The target is the ribosomal silencing factor RsfS from Bacillota: MSERPLSEDKDSRELATEIAGVLVEGKAKDVTVLDVKGITLISDYFVIASGRSSTQVKALARRVLENIDTSRKVHVEGEDLGVWVLLDYGDVIVHVFRDTERAFYGLERLWGDAEKIEVRQPETN

The starting binder is a nanobody, numbered sequentially along its chain: QLQLVESGGGLVQAGGSMRLSCAASRNIRYSITGWHRQAPGKQRELVAKIELGGTDYADSVKGRFTISRDNTKNTVYLQMNSLKVEDTAVYYCAAFSPNDLRLYWGQGTQVTVSS

The two are predicted to dock like this:
Amino acid sequence: MSERPLSEDKDSRELATEIAGVLVEGKAKDVTVLDVKGITLISDYFVIASGRSSTQVKALARRVLENIDTSRKVHVEGEDLGVWVLLDYGDVIVHVFRDTERAFYGLERLWGDAEKIEVRQPETN
Amino acid sequence: QLQLVESGGGLVQAGGSMRLSCAASRNIRYSITGWHRQAPGKQRELVAKIELGGTDYADSVKGRFTISRDNTKNTVYLQMNSLKVEDTAVYYCAAFSPNDLRLYWGQGTQVTVSS
């Protein structure tokens, strides 16, 4: 019933946590990891983060793409506009929103029953 | 440009069922898609939406309507059961995607529920 990853890639939870770490290091706002296995069949985890501007959103998405090694093709949506960028790593889907649009779309409320995974945060000033 | 074409509307008796379809001209896997309706003299209202994170429904249709999506056909469906006269409206398909940040609408399809 439970399945392990078929490739030599990281466990999906470990991948989600690593991506969250990259976003935190990149100064993303409100980085959240959600376990969605019981909510959707599309992926195991969502990683959600915000940037303060379209420029920061694009930079955060590029940072993830450059710092996360995977054997899979990563599908990217929305990078040109930098308002809602989606990175599909298969078992993990990353959402990076411009701050104001994150609340507008209400996506985190839709997933509110998902279990949150603790994300290590650097000390804030 | 994204084109959305609704079909499946018509006349149905109260208590009956009907399925609406919305064909998209391109991939909608990563889009928020859904159905809105507008009854005569009323404002357009959200009926149901579907996205990667799941589905959401207006309170007035919960338990009676089901939204679904077939990504291989780029098609969104609205299964409407236990129809009531109050469900009479023009039903519109809508889609919103990260690439455009633009809400696209279909032309609408009339659903008329007779008593």

All structures and outcomes here are computed predictions, and none has been tested by experiment.

The first mutant carries E51→D in CDR2, a replacement predicted to harm binding. In the starting design, E51 rests against target L110, whereas the mutant cannot be placed reliably on the target. Aspartate keeps the charge but has a shorter reach, which may suit a hydrophobic neighbour even less. The starting design remains the incumbent, the best so far.

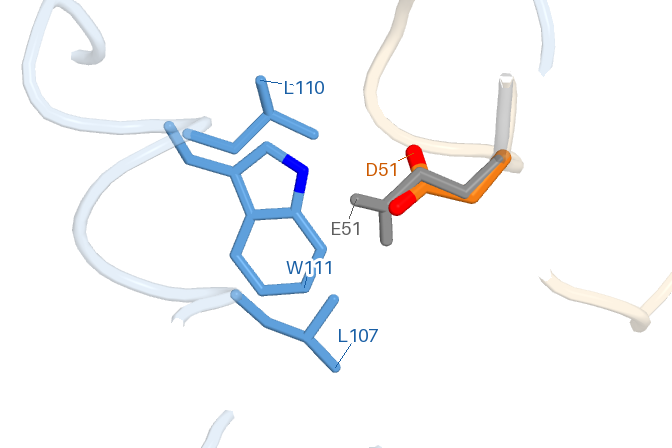
E51→D laid onto the starting pose near target L107, L110 and W111, with the old side chain gray, the new one orange and target residues blue. Each close-up shows one of several predicted models, with close polar atoms joined by dashes; the text follows the consensus of the predictions, so the two can differ.

The CDR3 replacement P98→F probably gives a worse binder. P98 lies against target E77 and W84, and with phenylalanine no dependable binding mode emerges. The larger ring may not fit there, or the loop may need the backbone restraint of proline.

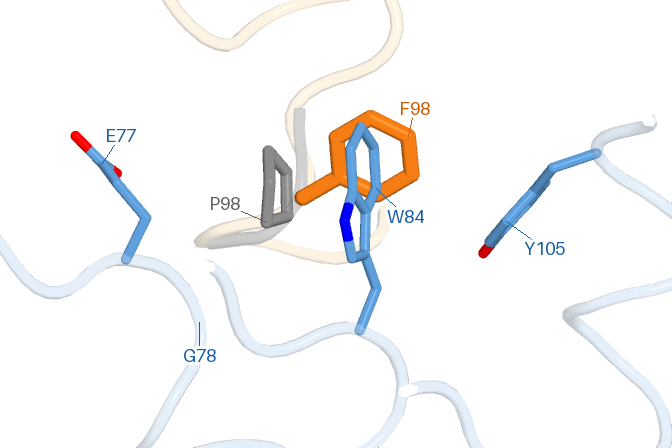
P98→F laid onto the starting pose, with target E77, G78, W84 and Y105.

With N99→S in CDR3, predicted binding stays where it was. N99 hydrogen-bonds to target E77 and the backbone of G78. The placement of the serine mutant is uncertain, so contacts cannot explain the tolerance, and the incumbent stands.

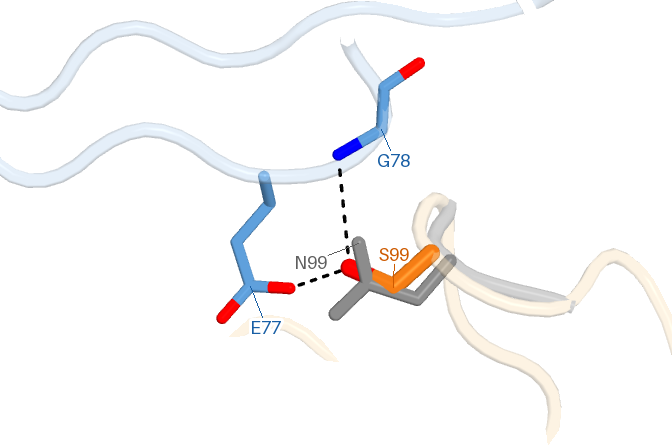
N99→S beside target E77 and G78.

The CDR1 mutant Y30→I is predicted to lower affinity. Y30 lies against target H75, E77, L86 and D88 and hydrogen-bonds to D88. Isoleucine has neither the flat ring nor the hydroxyl, which may be why the mutant finds no well-defined position on the target.

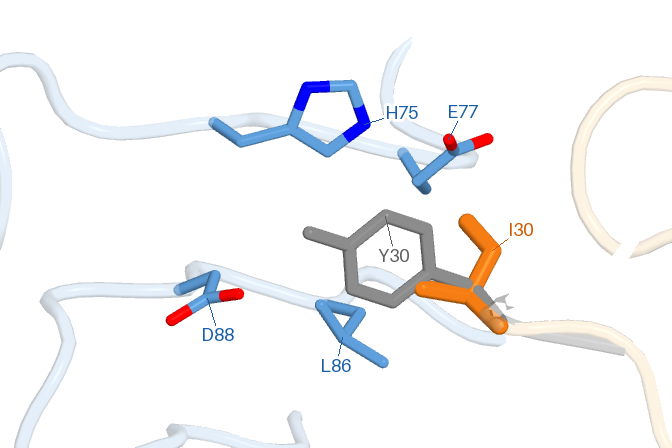
Y30→I laid onto the starting pose, with target H75, E77, L86 and D88.

For binding to the target, G53→D in CDR2 is computed to be inconsequential. G53 only grazes target I39, F46 and W111. The mutant docks differently, and its aspartate has no consistent partner, leaving no clear reason for the even result. Glycine is retained.

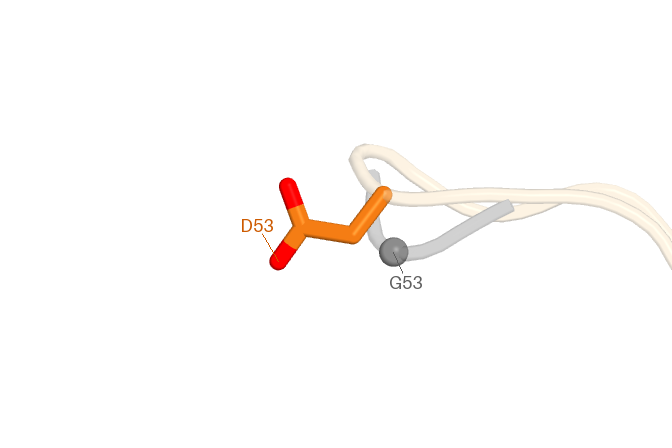
G53→D with the old binder laid onto the new pose, where no target residue is near enough to be drawn.

The CDR3 replacement L101→G gives what is predicted to be a far better binder. L101 sits against target L81 and V83, which glycine hardly reaches. Elsewhere, binder K49 gains a hydrogen bond to the backbone of target Y105, binder D56 a salt bridge with target R109, and binder F96 a contact with target E101. Binder R29 loses its salt bridge with target D88, and binder N99 its hydrogen bond to target E77. Removing the side chain plausibly lets the loop relax and the nanobody settle more favorably. This mutant becomes the incumbent.

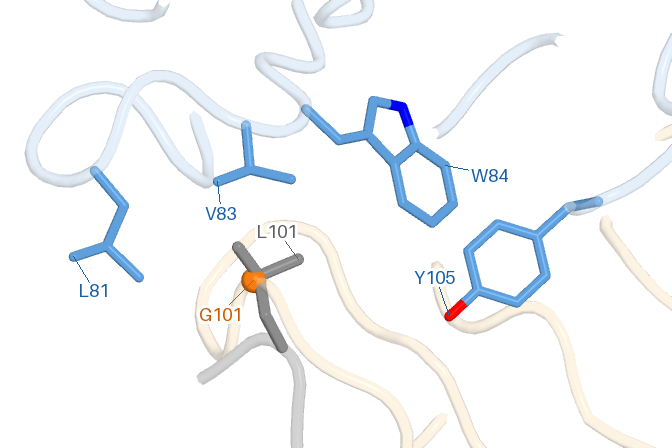
L101→G with target L81, V83, W84 and Y105.

When it comes to D56→S in CDR2, modelled binding is about unchanged. D56 contacts target R109 and L110 and forms a salt bridge with the arginine, while serine merely brushes L110. The charge pair apparently adds little, as is common when water competes for both partners. The incumbent keeps D56.

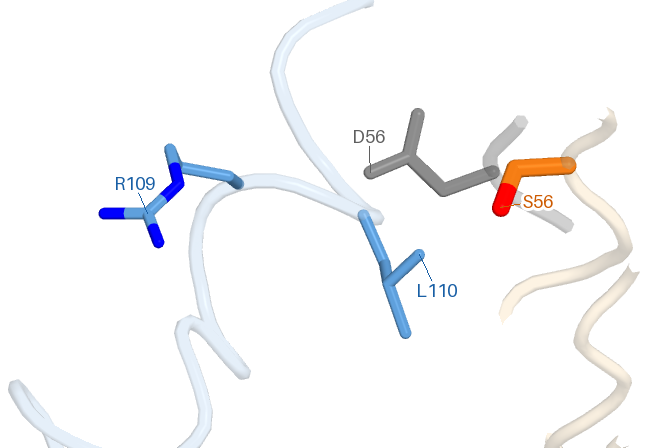
D56→S beside target R109 and L110.

Mutant D56→Q is predicted to preserve affinity. Glutamine keeps the contact with target L110 but gives up both the packing and the salt bridge with R109. This again suggests that the negative charge is dispensable, and the incumbent is unchanged.

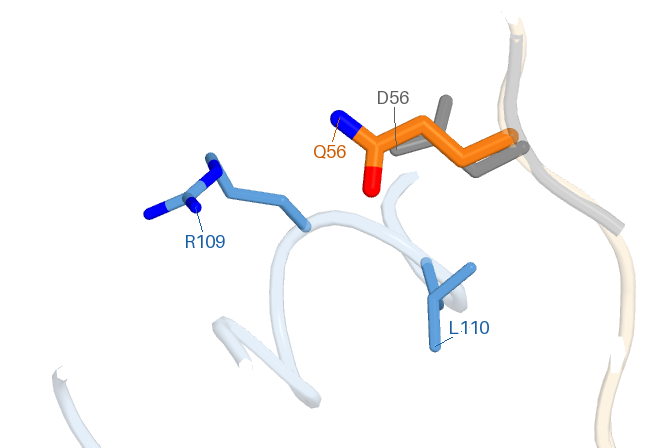
D56→Q beside target R109 and L110.

The CDR3 replacement L103→D is predicted to benefit binding. Leucine simply leans on target Y105, whereas aspartate keeps that contact and adds a hydrogen bond, for which a tyrosine hydroxyl is a natural donor. In CDR2, binder L52 gains contacts with target F46 and I93, and binder T55 forms a backbone-to-backbone hydrogen bond with target L110. Packing is lost between binder E51 and target L110, and between binder F96 and target E101. The gain may reflect both the new bond and these wider adjustments. D103 joins G101 in the incumbent.

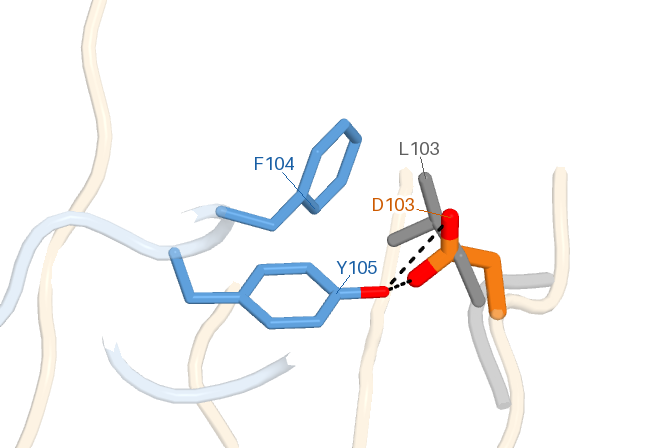
L103→D with target F104 and Y105.

On this background, Y30→I is expected to make a far worse binder. The incumbent's Y30 still meets target H75, E77, L86 and D88, with its hydrogen bond to D88, and the isoleucine mutant again lacks a reliable docking position. The improved CDR3 does not appear to compensate for losing the tyrosine.

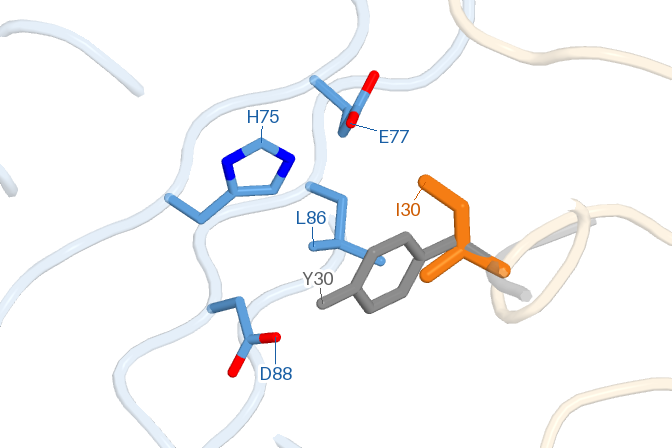
Y30→I among target H75, E77, L86 and D88.

With E51→L, predicted binding gets better. In the incumbent, E51 makes only glancing contact with target W84, H95, L107, L110 and W111. Leucine fits against W84, L110 and W111, and its backbone hydrogen-bonds to W111. This largely hydrophobic patch probably prefers a nonpolar side chain to a carboxylate, which is costly to strip of water, and that reading also fits the poor showing of aspartate. L51 is carried forward with G101 and D103.

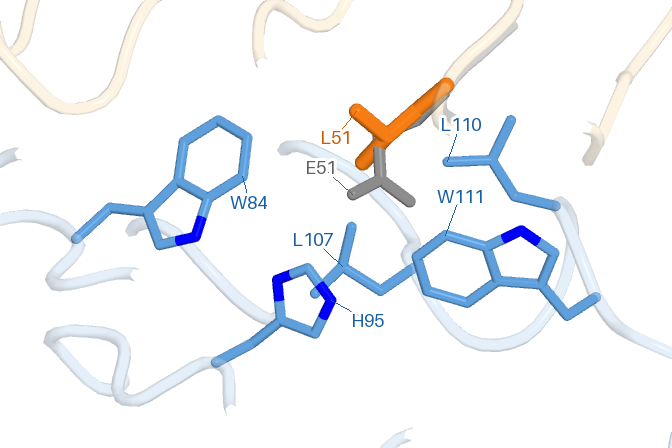
E51→L with target W84, H95, L107, L110 and W111.

Mutant D56→E is modelled as affinity-preserving. Glutamate reproduces both the packing and the salt bridge that aspartate makes with target R109, so the extra methylene seems to be accommodated without benefit. The incumbent stays.

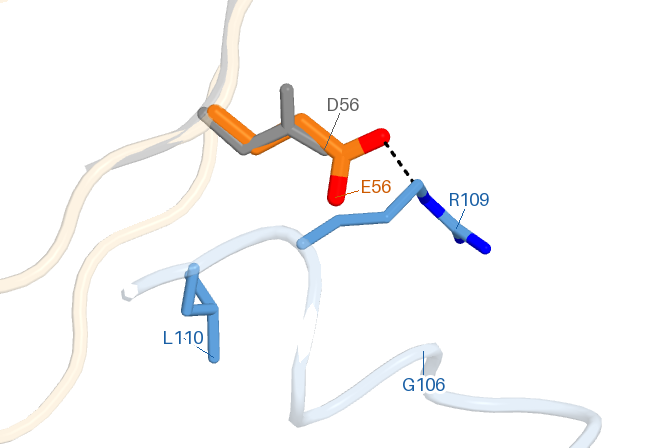
D56→E with target G106, R109 and L110.

For binding to the target, N99→H is predicted to make little difference. In the incumbent, N99 touches target E77 and once more hydrogen-bonds to it, as well as to the backbone of G78. Histidine loses both bonds and only skims target E77, G78 and L81. Together with the serine result, this suggests that these bonds contribute little net stability. N99 is retained.

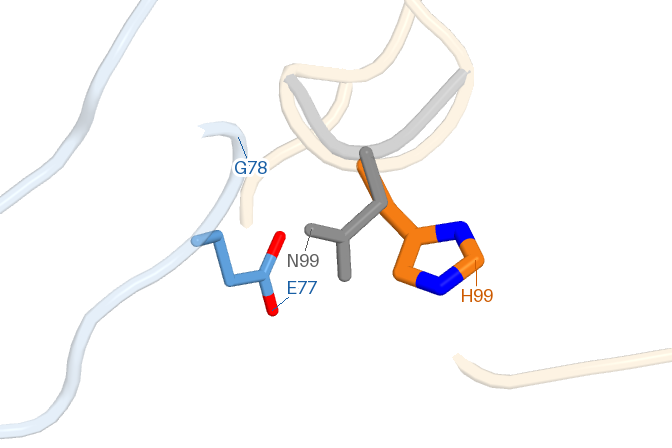
N99→H beside target E77 and G78.

The replacement Y30→D probably yields a worse binder. Aspartate still reaches target E77 and L86, but it loses the tyrosine's contacts with H75 and D88, including the hydrogen bond, and puts a negative charge close to E77. Binder R29 regains its salt bridge with target D88, while binder L52 loses its packing against target I93. As with isoleucine, losing the ring and hydroxyl is the likely cost, here perhaps compounded by repulsion. The incumbent keeps Y30.

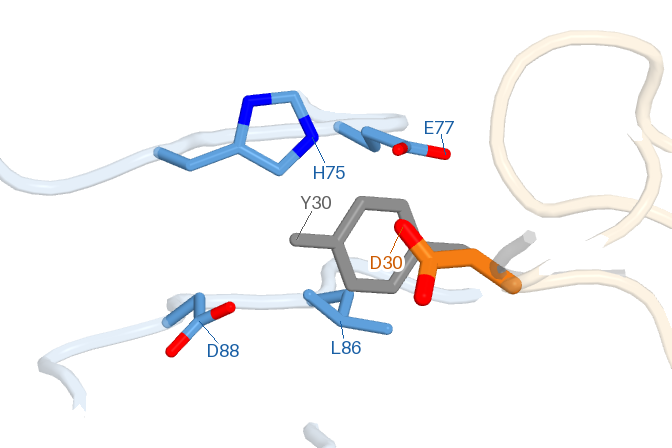
Y30→D among target H75, E77, L86 and D88.

In the case of P98→L, computed binding gets far worse. Proline nestles against target E77, W84 and L86, and leucine retains E77 and W84 but not L86. Binder D103 also loses its hydrogen bond and packing with target Y105. A salt bridge from binder R29 to target D88 and a contact from binder L52 to target W111 appear, without offsetting the damage. As with phenylalanine, a bulkier residue that lacks proline's restraint may disturb the seating of CDR3. Proline stays.

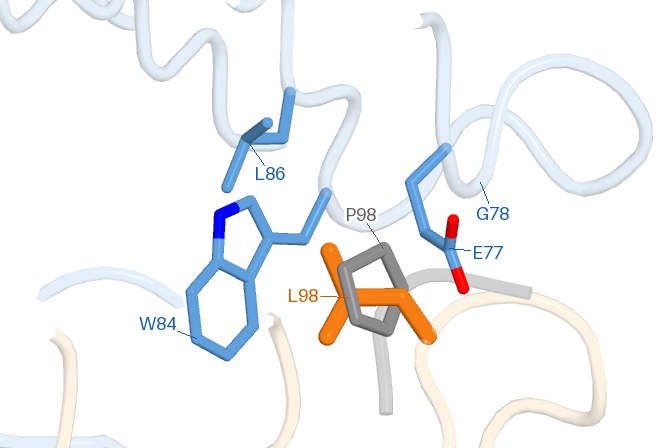
P98→L with target E77, G78, W84 and L86.

The reversion G101→L is predicted to lower affinity sharply. Leucine restores close contact with target L81 and V83, which glycine scarcely meets, but binder D103 loses both its hydrogen bond and its packing with target Y105. Binder R29 pairs with target D88 again, and binder I32 and L52 gain contacts with target L107 and W111, respectively. Leucine is thus disfavored on two backgrounds, supporting the inference that its bulk holds CDR3 in a poorer arrangement despite the local packing.

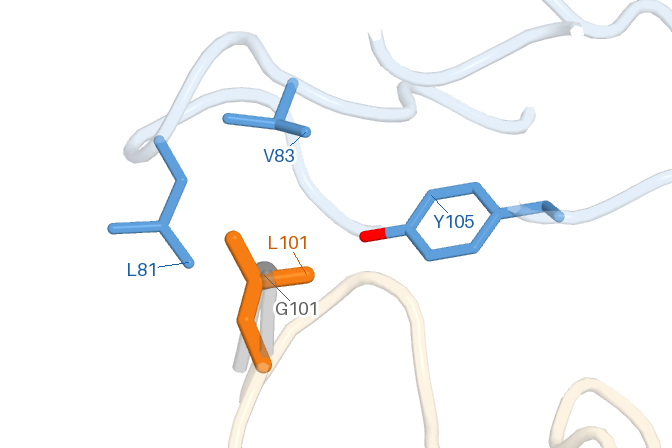
G101→L with target L81, V83 and Y105.

The best design overall carries E51→L, L101→G and L103→D. It has a confidently modelled interface and is predicted to bind far better than the starting design.

Its sequence is: QLQLVESGGGLVQAGGSMRLSCAASRNIRYSITGWHRQAPGKQRELVAKILLGGTDYADSVKGRFTISRDNTKNTVYLQMNSLKVEDTAVYYCAAFSPNDGRDYWGQGTQVTVSS

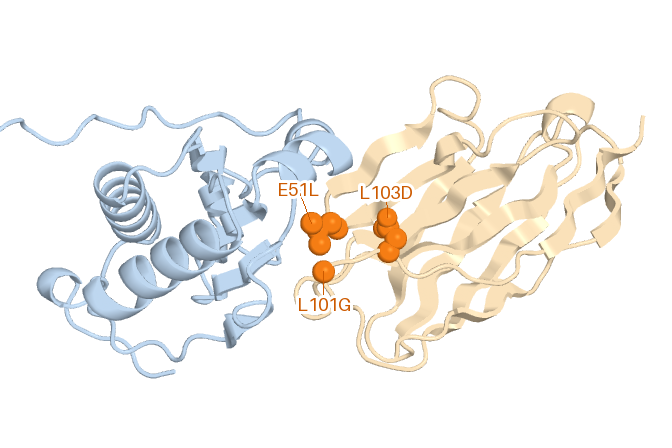
The whole final complex, with the target pale blue, the binder pale orange and the replacements E51→L, L101→G and L103→D as orange spheres.

The predictions favor a binder that covers the hydrophobic strand residues of RsfS around W84 and hydrogen-bonds to polar groups nearby. Binder position 30 does best with tyrosine, lying against target H75, E77 and L86 and bonding to D88. Position 98 favors compact, rigid proline against target E77, W84 and L86, and position 51 favors nonpolar leucine against target W84, L110 and W111. Glycine is preferred at binder position 101, and at 103 an aspartate that can hydrogen-bond to target Y105. Binder I32, L52 and F96 add packing, and K49 and T55 bond to the target backbone, although no mutant tests these positions.

Binder positions 56 and 99 tolerate every replacement tried, despite their salt bridge and hydrogen bonds, and position 53 accepts aspartate with an altered pose. The salt bridge from binder R29 to target D88 is a poor guide, since it disappears in a much improved mutant and returns in several poorer ones. In the binder, the predictions argue against isoleucine or aspartate at 30, acidic side chains at 51, and added bulk at 98 or 101, even where that bulk makes new contacts.